Client: The target is the DUF2283 domain-containing protein from Dehalococcoidia bacterium.

Target sequence: MQDQRAEYDEARDRLYVQLLDESVDNTVALDDRRSVDYTADGRIVGVQFAKPFAGGINLSGIPLARVVGALILQSGHKFRMVE

Starting nanobody: QVQLQESGGGLVEAGGSLRLSCLGSGLVSILDYVGWFRQAPGKEREFVASIWWDSGATNYADSVKGRFTISRDNAKNTVYLQMSSLKPEDTAVYYCAGLTTSFDPVWGQGTQVTVSS

Predicted structure:
């Protein structure tokens, strides 16, 4: 989908990976650095990463991690991947 | 570990064609996703095209759609970018990059493409 993208906010060191262009109904925190946004009917809108430059990106347990990882690569930013 | 090496860059006149190659070496069986990127002087690196290894599904930036084709030769562990109808604005250093099945990024060193008017 053409709406899928990863956007990096350099000033805040925050990365958002958008999968759907729809309203967020609820957000689930996976931990202090990672959260997932959902629509009301349970589809994934996007994934937020806190401090990805400072602390790296952990894709373990992320829904649709293959697509999320590809979109991060497509952003052109070189982030450290961590486990 | 896996490495990527680009080749095929050069000088070409506008309207011309060029094929870039991205050769994988090492443990190439773990590559899951491969893409081409480019960076022109004074600009940010931008996505050009990508291919998923298992499905063969491709994606293209709007600026190259219809002019560039990404493909893979499994026997040669090589990903290609066929560029046609080249424009001066396609001038850039082109990079091959991939993700492994463990989400490790791998970047090549880049190859220069220059399109003269």

Consultant: Every structure and outcome discussed here is computed rather than measured, from predictions of the binding interface.

Client: Numbering each chain sequentially, binder N59 in CDR2 grazes target Q74, and L99 in CDR3 rests on target G69 and L73. Would you expect N59->K with L99->F to help the binder engage?

Consultant: No, the pair is predicted to hinder engagement, so the starting design remains the parent. K59 hydrogen-bonds to target Q74, and F99 adds target A70 to the leucine's contacts. Those gains don't explain the setback.

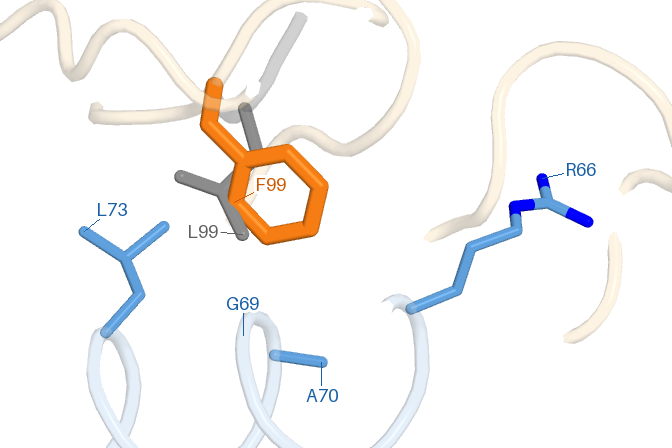
L99->F near target R66, G69, A70 and L73, with the old side chain gray, the new one orange and the target's residues blue. Only one of the repeated predictions is pictured each time, with dashes for its possible hydrogen bonds; the text counts only contacts that most of the models share.

Client: Binder D32 in CDR1 forms a salt bridge with target R66, and F103 in CDR3 lies against target L59, A65 and R66. Does D32->I with F103->W give the target a stronger partner?

Consultant: No, a far weaker one is predicted, with no reliable bound pose. Isoleucine cannot pair with arginine's charge, and tryptophan may be too bulky, but either edit could be responsible.

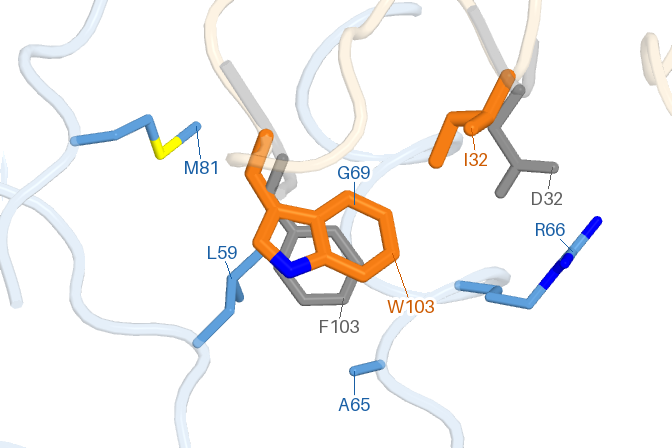
F103->W and D32->I beside target L59, A65, R66, G69 and M81.

Client: Binder D54 in CDR2, like D32, makes a salt bridge to target R66. What do D32->N and D54->W do to affinity?

Consultant: They lower predicted affinity sharply, and the binder's position becomes uncertain. Both negative charges facing that arginine are gone, which is the likely cause.

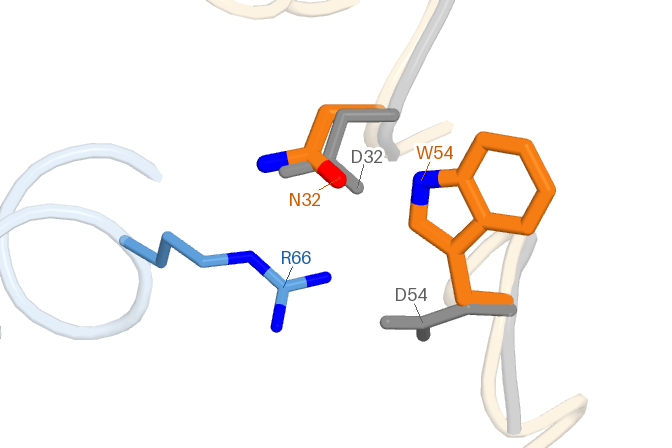
D32->N and D54->W near target R66, with the variant laid onto the parent's pose.

Client: Binder S55 in CDR2 has no consistent contact, while P105 in CDR3 touches target M81. Were the binder to carry S55->T and P105->T, how would it fare?

Consultant: Better, by prediction, and this variant becomes the parent. T55 still makes no lasting contact, while T105 settles against target L73. Binder F37 gains target G76, and binder F103 gains target G69 and E83. Replacing the rigid proline may let CDR3 adjust, though neither edit is tested alone.

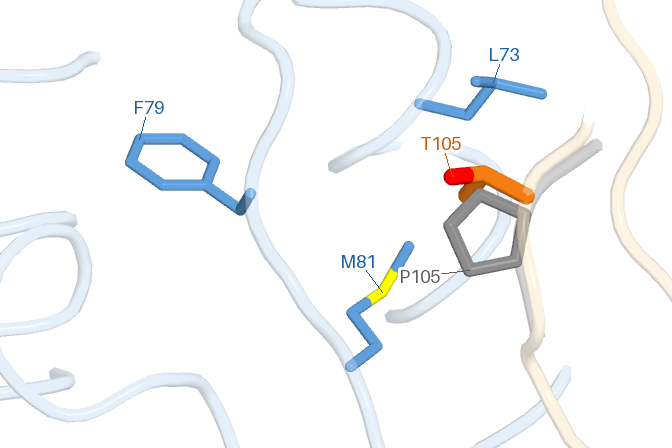
P105->T beside target L73, F79 and M81.

Client: Binder N59 only brushes target Q74, as G98 in CDR3 does target L73. Would a variant with N59->K and G98->V bind better or worse?

Consultant: It is predicted to bind better, so both edits carry forward. K59 lies along target Q74 and hydrogen-bonds to it, while V98 remains marginal. Binder R45 and T105 pick up target K78 and M81 respectively, and binder F103 loses its two recent gains. Lysine's reach may help, or valine may steady the loop. The same lysine bond appears in an earlier losing variant, so it is no guarantee.

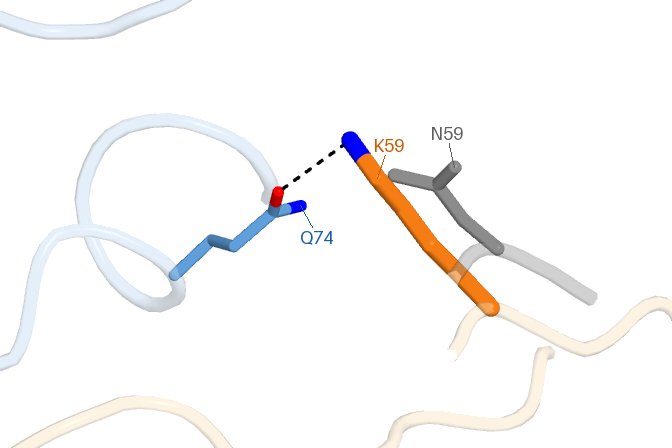
N59->K beside target Q74.

Client: In this parent, binder D32 pairs with target R66 and binder L99 sits on target G69. Is binding enhanced by D32->S with L99->V?

Consultant: No, predicted binding is greatly diminished, and no dependable pose emerges. Serine gives up the charge, and the shorter valine may not reach the target's helix.

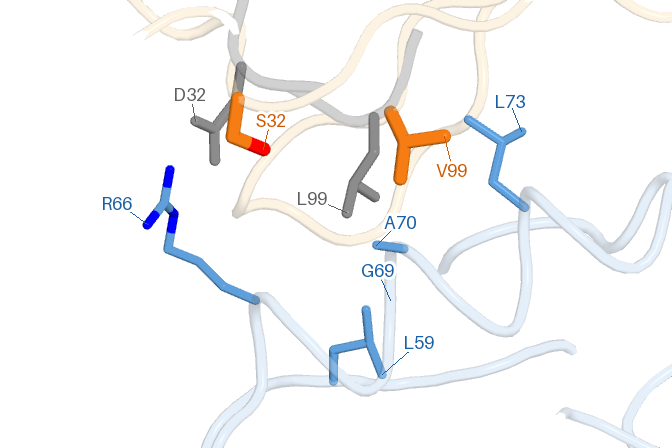
L99->V and D32->S near target L59, R66, G69 and L73, with the variant laid onto the parent's pose.

Client: Binder W52 in CDR2 covers target R66 and A70, and D104 in CDR3 just reaches target M81. Should W52->Q with D104->M help engagement?

Consultant: No, it is expected to hinder engagement badly. Q52 keeps target R66 but loses A70. M104 now meets target M81, and binder D32 presses against target R66, yet these gains probably cannot replace tryptophan's broad ring over the helix.

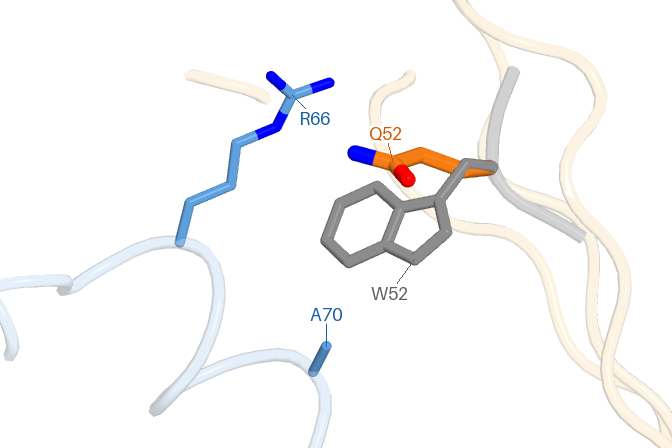
W52->Q beside target R66 and A70.

Client: Binder D54 bridges to target R66, and binder F103 contacts target L59, A65 and R66. Could you check whether D54->Y with F103->Y makes a stronger partner than the parent?

Consultant: The prediction is a much weaker one. Y103 keeps all three neighbours, whereas Y54 has no stable contact. That points to the lost salt bridge, although the added hydroxyl at 103 could also cost something.

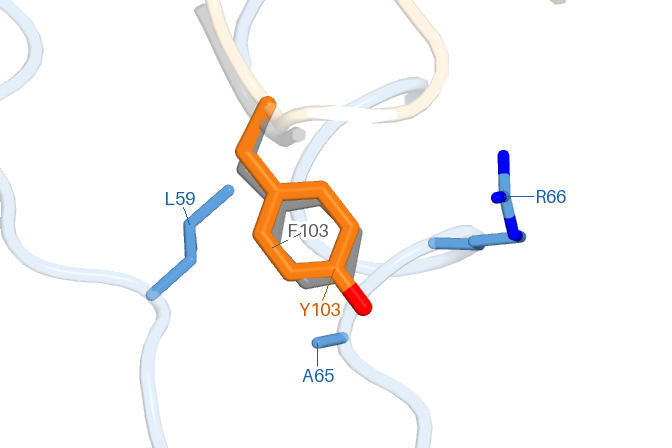
F103->Y beside target L59, A65 and R66.

Client: Binder F103 occupies that same patch, and binder T105 touches target M81. What do F103->K and T105->N do to affinity?

Consultant: Computed affinity falls steeply. K103 retains target L59 and A65 but loses R66, N105 touches target L73 and M81, and binder K59 loses its hydrogen bond to target Q74. A positive charge plausibly suits neither the nonpolar patch nor the arginine beside it, though N105 may share the blame.

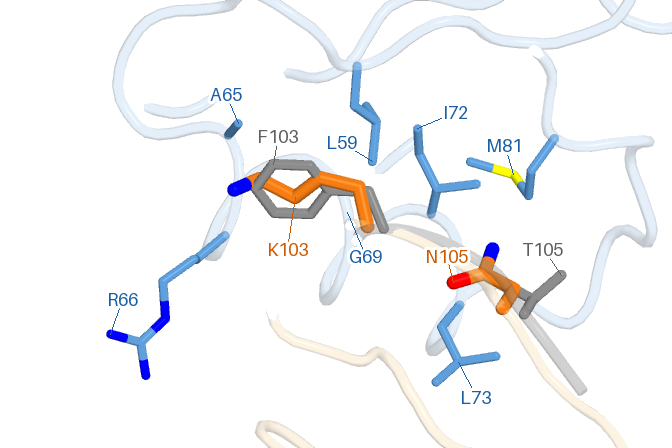
F103->K and T105->N among target L59, A65, R66, L73 and M81.

Client: Binder Y33 in CDR1 lies across target A70 and L73 and hydrogen-bonds to Q74, while binder T105 meets target M81. With Y33->E and T105->V, how would the binder fare?

Consultant: Far worse than the parent, in the prediction, and without a trustworthy pose. Glutamate would put a charge where a ring covers nonpolar helix surface, which seems the more disruptive change.

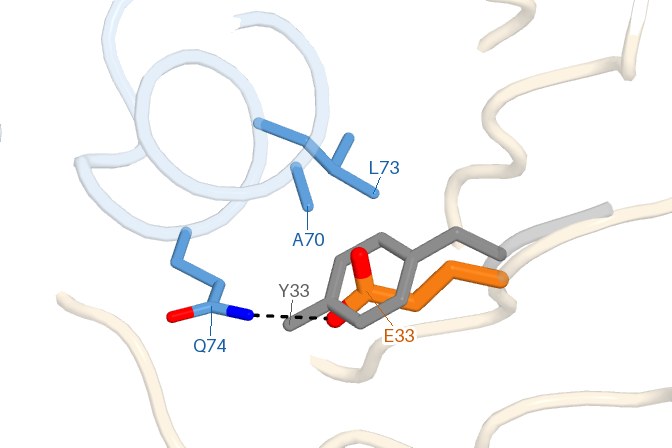
Y33->E beside target A70, L73 and Q74.

Client: Would Y33->S with D54->S bind better or worse, replacing that ring on target A70, L73 and Q74 along with a salt bridge to target R66?

Consultant: Much worse is the prediction, and the binder cannot be placed with confidence. Serine is probably too small to cover the helix from position 33, and it offers no charge at 54.

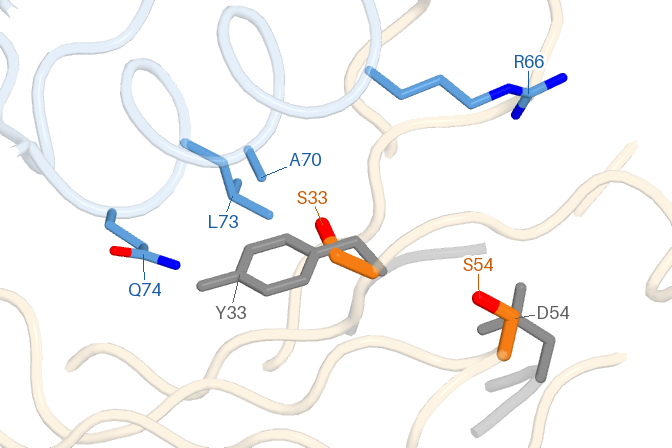
Y33->S and D54->S beside target R66, A70, L73 and Q74.

Client: Take binder Y33 on the target's helix again, and binder T105 on target M81. Is binding enhanced by Y33->A with T105->I?

Consultant: No, modelled binding is severely diminished. A33 hardly reaches target A70 and L73, while I105 contacts target L73 and M81. Among other shifts, binder S50 gains a hydrogen bond to target Q74, but binder A97 and W107 both lose target L73. The tyrosine may therefore support the packing around it as well as its own.

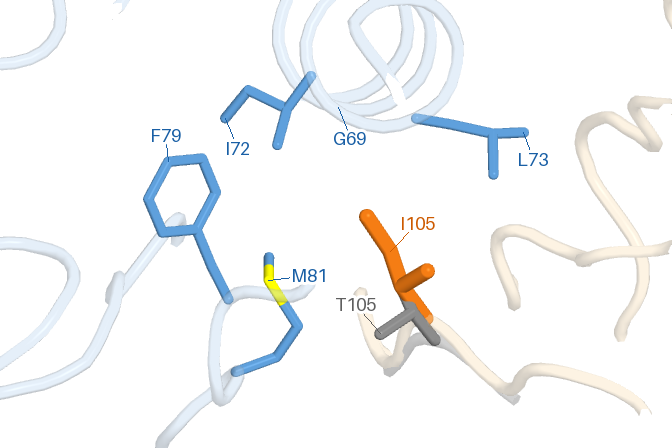
T105->I among target G69, I72, L73, F79 and M81.

Client: Binder D104 skims target M81, and binder T105 rests on it. Would you expect D104->T with T105->P, which restores the proline, to help?

Consultant: No, it is predicted to hinder engagement. P105 keeps target M81, and T104 has no persistent contact. Binder F37 loses target G76, and binder K59 no longer lies against target Q74. This fits the idea that proline restricts how the binder seats, but the edit at 104 clouds the comparison.

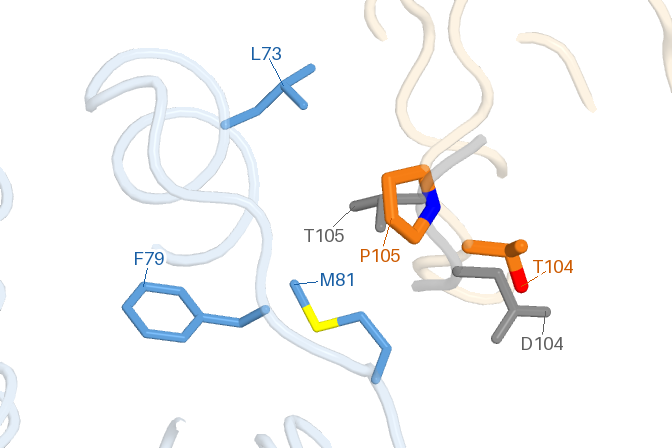
T105->P and D104->T beside target L73, F79 and M81.

Client: Binder D32 holds target R66, and its neighbour Y33 spans target A70, L73 and Q74. Does D32->T with Y33->N give the target a stronger partner?

Consultant: No, a far weaker one, as computed. T32 scarcely touches target R66, and N33 keeps only target A70. Binder W107 gains target G76, while binder A97 loses target L73. CDR1 seems to surrender two anchors at once.

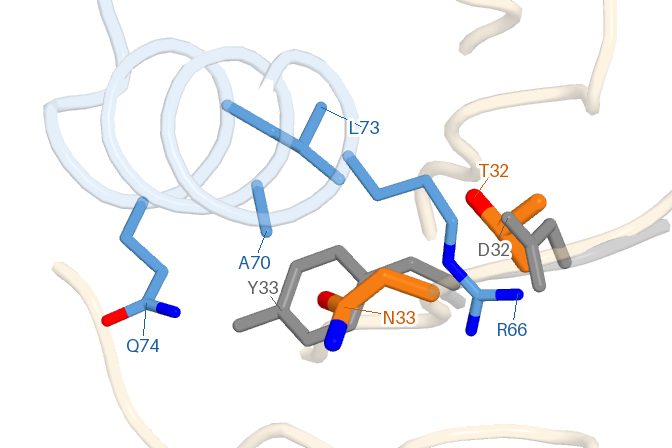
Y33->N and D32->T beside target R66, A70, L73 and Q74.

Client: What happens to affinity if Y33->N, removing the same helix-covering ring, comes with D54->E at the other salt bridge to target R66?

Consultant: Predicted affinity drops. N33 again keeps only target A70, with the same shifts at binder W107 and A97. E54 merely grazes the arginine despite its charge, suggesting that side-chain length matters too. The loss is milder than the previous variant's, so alongside N33, this edit appears less costly than D32->T.

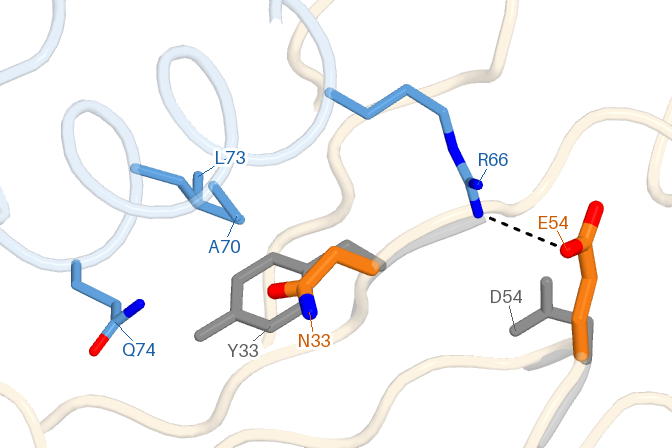
Y33->N and D54->E beside target R66, A70, L73 and Q74.

Client: Binder I30 in CDR1 makes no regular contact, and binder L99 touches target G69. Were the binder to carry I30->S and L99->F, how would it fare?

Consultant: It is expected to fare better, and it becomes the parent. S30 stays out of steady contact, while F99 spreads across target L59, R66, G69 and L73. Binder K59 loses its hydrogen bond to target Q74, and binder F103 loses target R66. Glycine's lack of a side chain probably leaves room for the ring on the helix. Since L99->F also appears in a losing variant of the starting design, its value may depend on the intervening edits, or S30 may contribute indirectly.

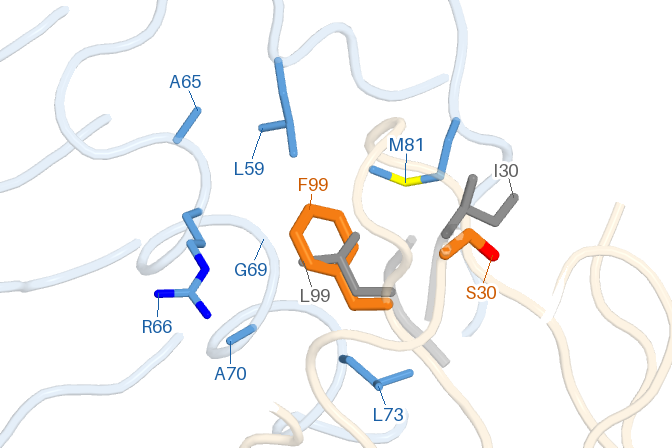
L99->F and I30->S, shown with target L59, R66, G69, A70 and L73.

Client: Binder F103 now rests on target L59 and A65, with binder T105 still on target M81. Would F103->Q with T105->V bind better or worse?

Consultant: Far worse, the prediction says, with no convincing pose. Polar glutamine is probably a poor substitute for a ring on that nonpolar patch, though the valine's effect cannot be separated.

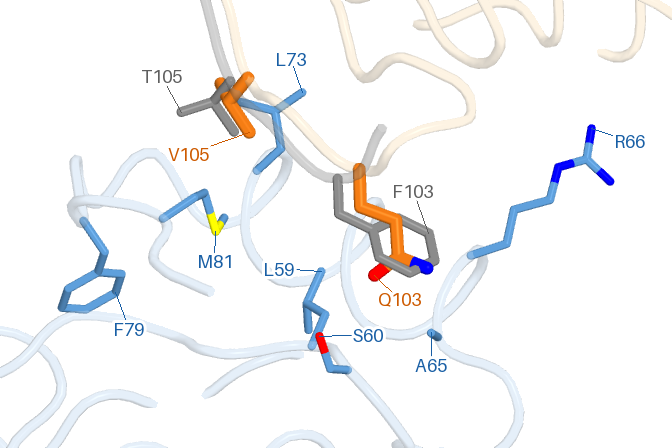
F103->Q and T105->V among target L59, A65, R66, L73 and M81.

Client: Binder D54 still pairs with target R66, and binder F103 covers target L59 and A65. Is binding enhanced by D54->M with F103->Y?

Consultant: No, it is predicted to be heavily diminished. Y103 preserves both contacts, but M54 finds no steady partner. The missing salt bridge is again the likelier cause, although tyrosine at 103 is never seen with D54 intact.

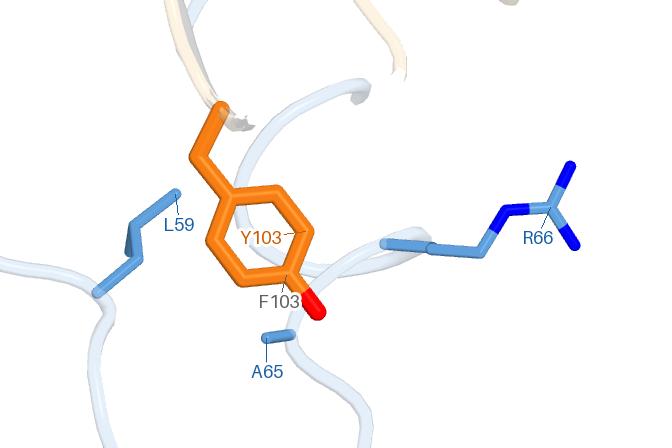
F103->Y beside target L59, A65 and R66.

Client: With binder F103 on target L59 and A65, and binder T105 on target M81, would you expect F103->P and T105->S to help engagement?

Consultant: No, they are predicted to hinder it greatly, leaving the pose unresolved. Proline removes the aromatic ring and may bend CDR3, while serine offers less surface than threonine.

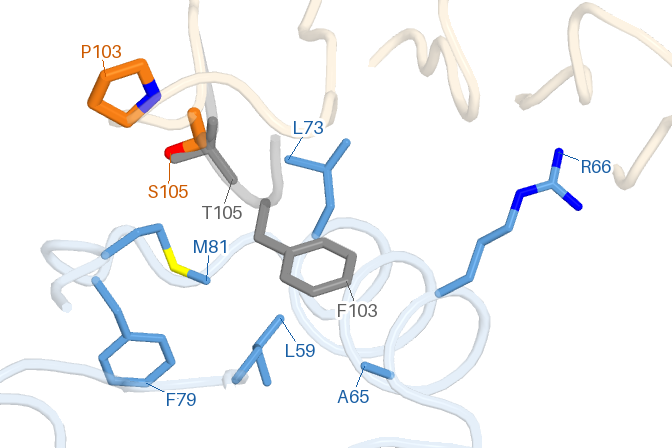
F103->P and T105->S near target L59, A65, L73 and M81, with the variant laid onto the parent's pose.

Client: Which design comes out best overall?

Consultant: The one carrying S55->T, P105->T, N59->K, G98->V, I30->S and L99->F. It is predicted to bind far better than the start, with a confidently modelled interface.

Final sequence: QVQLQESGGGLVEAGGSLRLSCLGSGLVSSLDYVGWFRQAPGKEREFVASIWWDTGATKYADSVKGRFTISRDNAKNTVYLQMSSLKPEDTAVYYCAVFTTSFDTVWGQGTQVTVSS

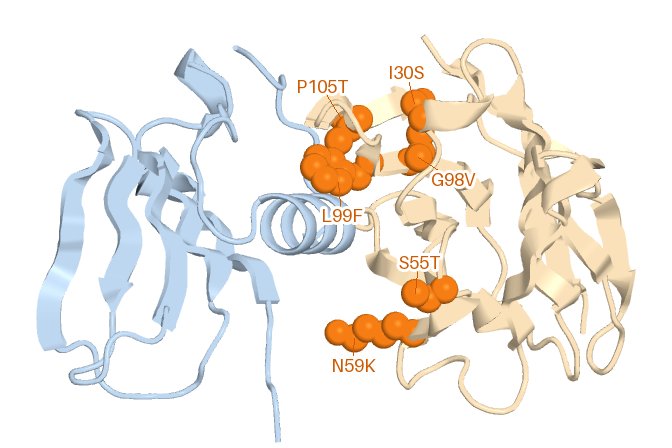
The final complex, with the target pale blue, the binder pale orange and the side chains that differ from the start as orange spheres.

Client: What does this target want from a binder?

Consultant: The predictions favor short acidic side chains at binder positions 32 and 54, both paired with target R66, and aromatic cover along the target's helix. Binder Y33 lies on target A70 and L73 and bonds to Q74, binder W52 covers target R66 and A70, binder F99 sits over target G69, and binder F103 meets target L59 and A65. The binder's unedited framework residues F37, R45, F47 and W107 complete the surface around target L73, Q74, G76 and K78.

They also favor designs with binder T105 near target M81 and binder K59 along target Q74, though edits come in pairs and individual credit remains an inference. They weigh against removing either aspartate, trading the rings at binder 33, 52 or 103 for small, polar or charged side chains, and placing proline at 103 or 105. Extra contacts elsewhere do not make up for losing one of those anchors in any of these variants.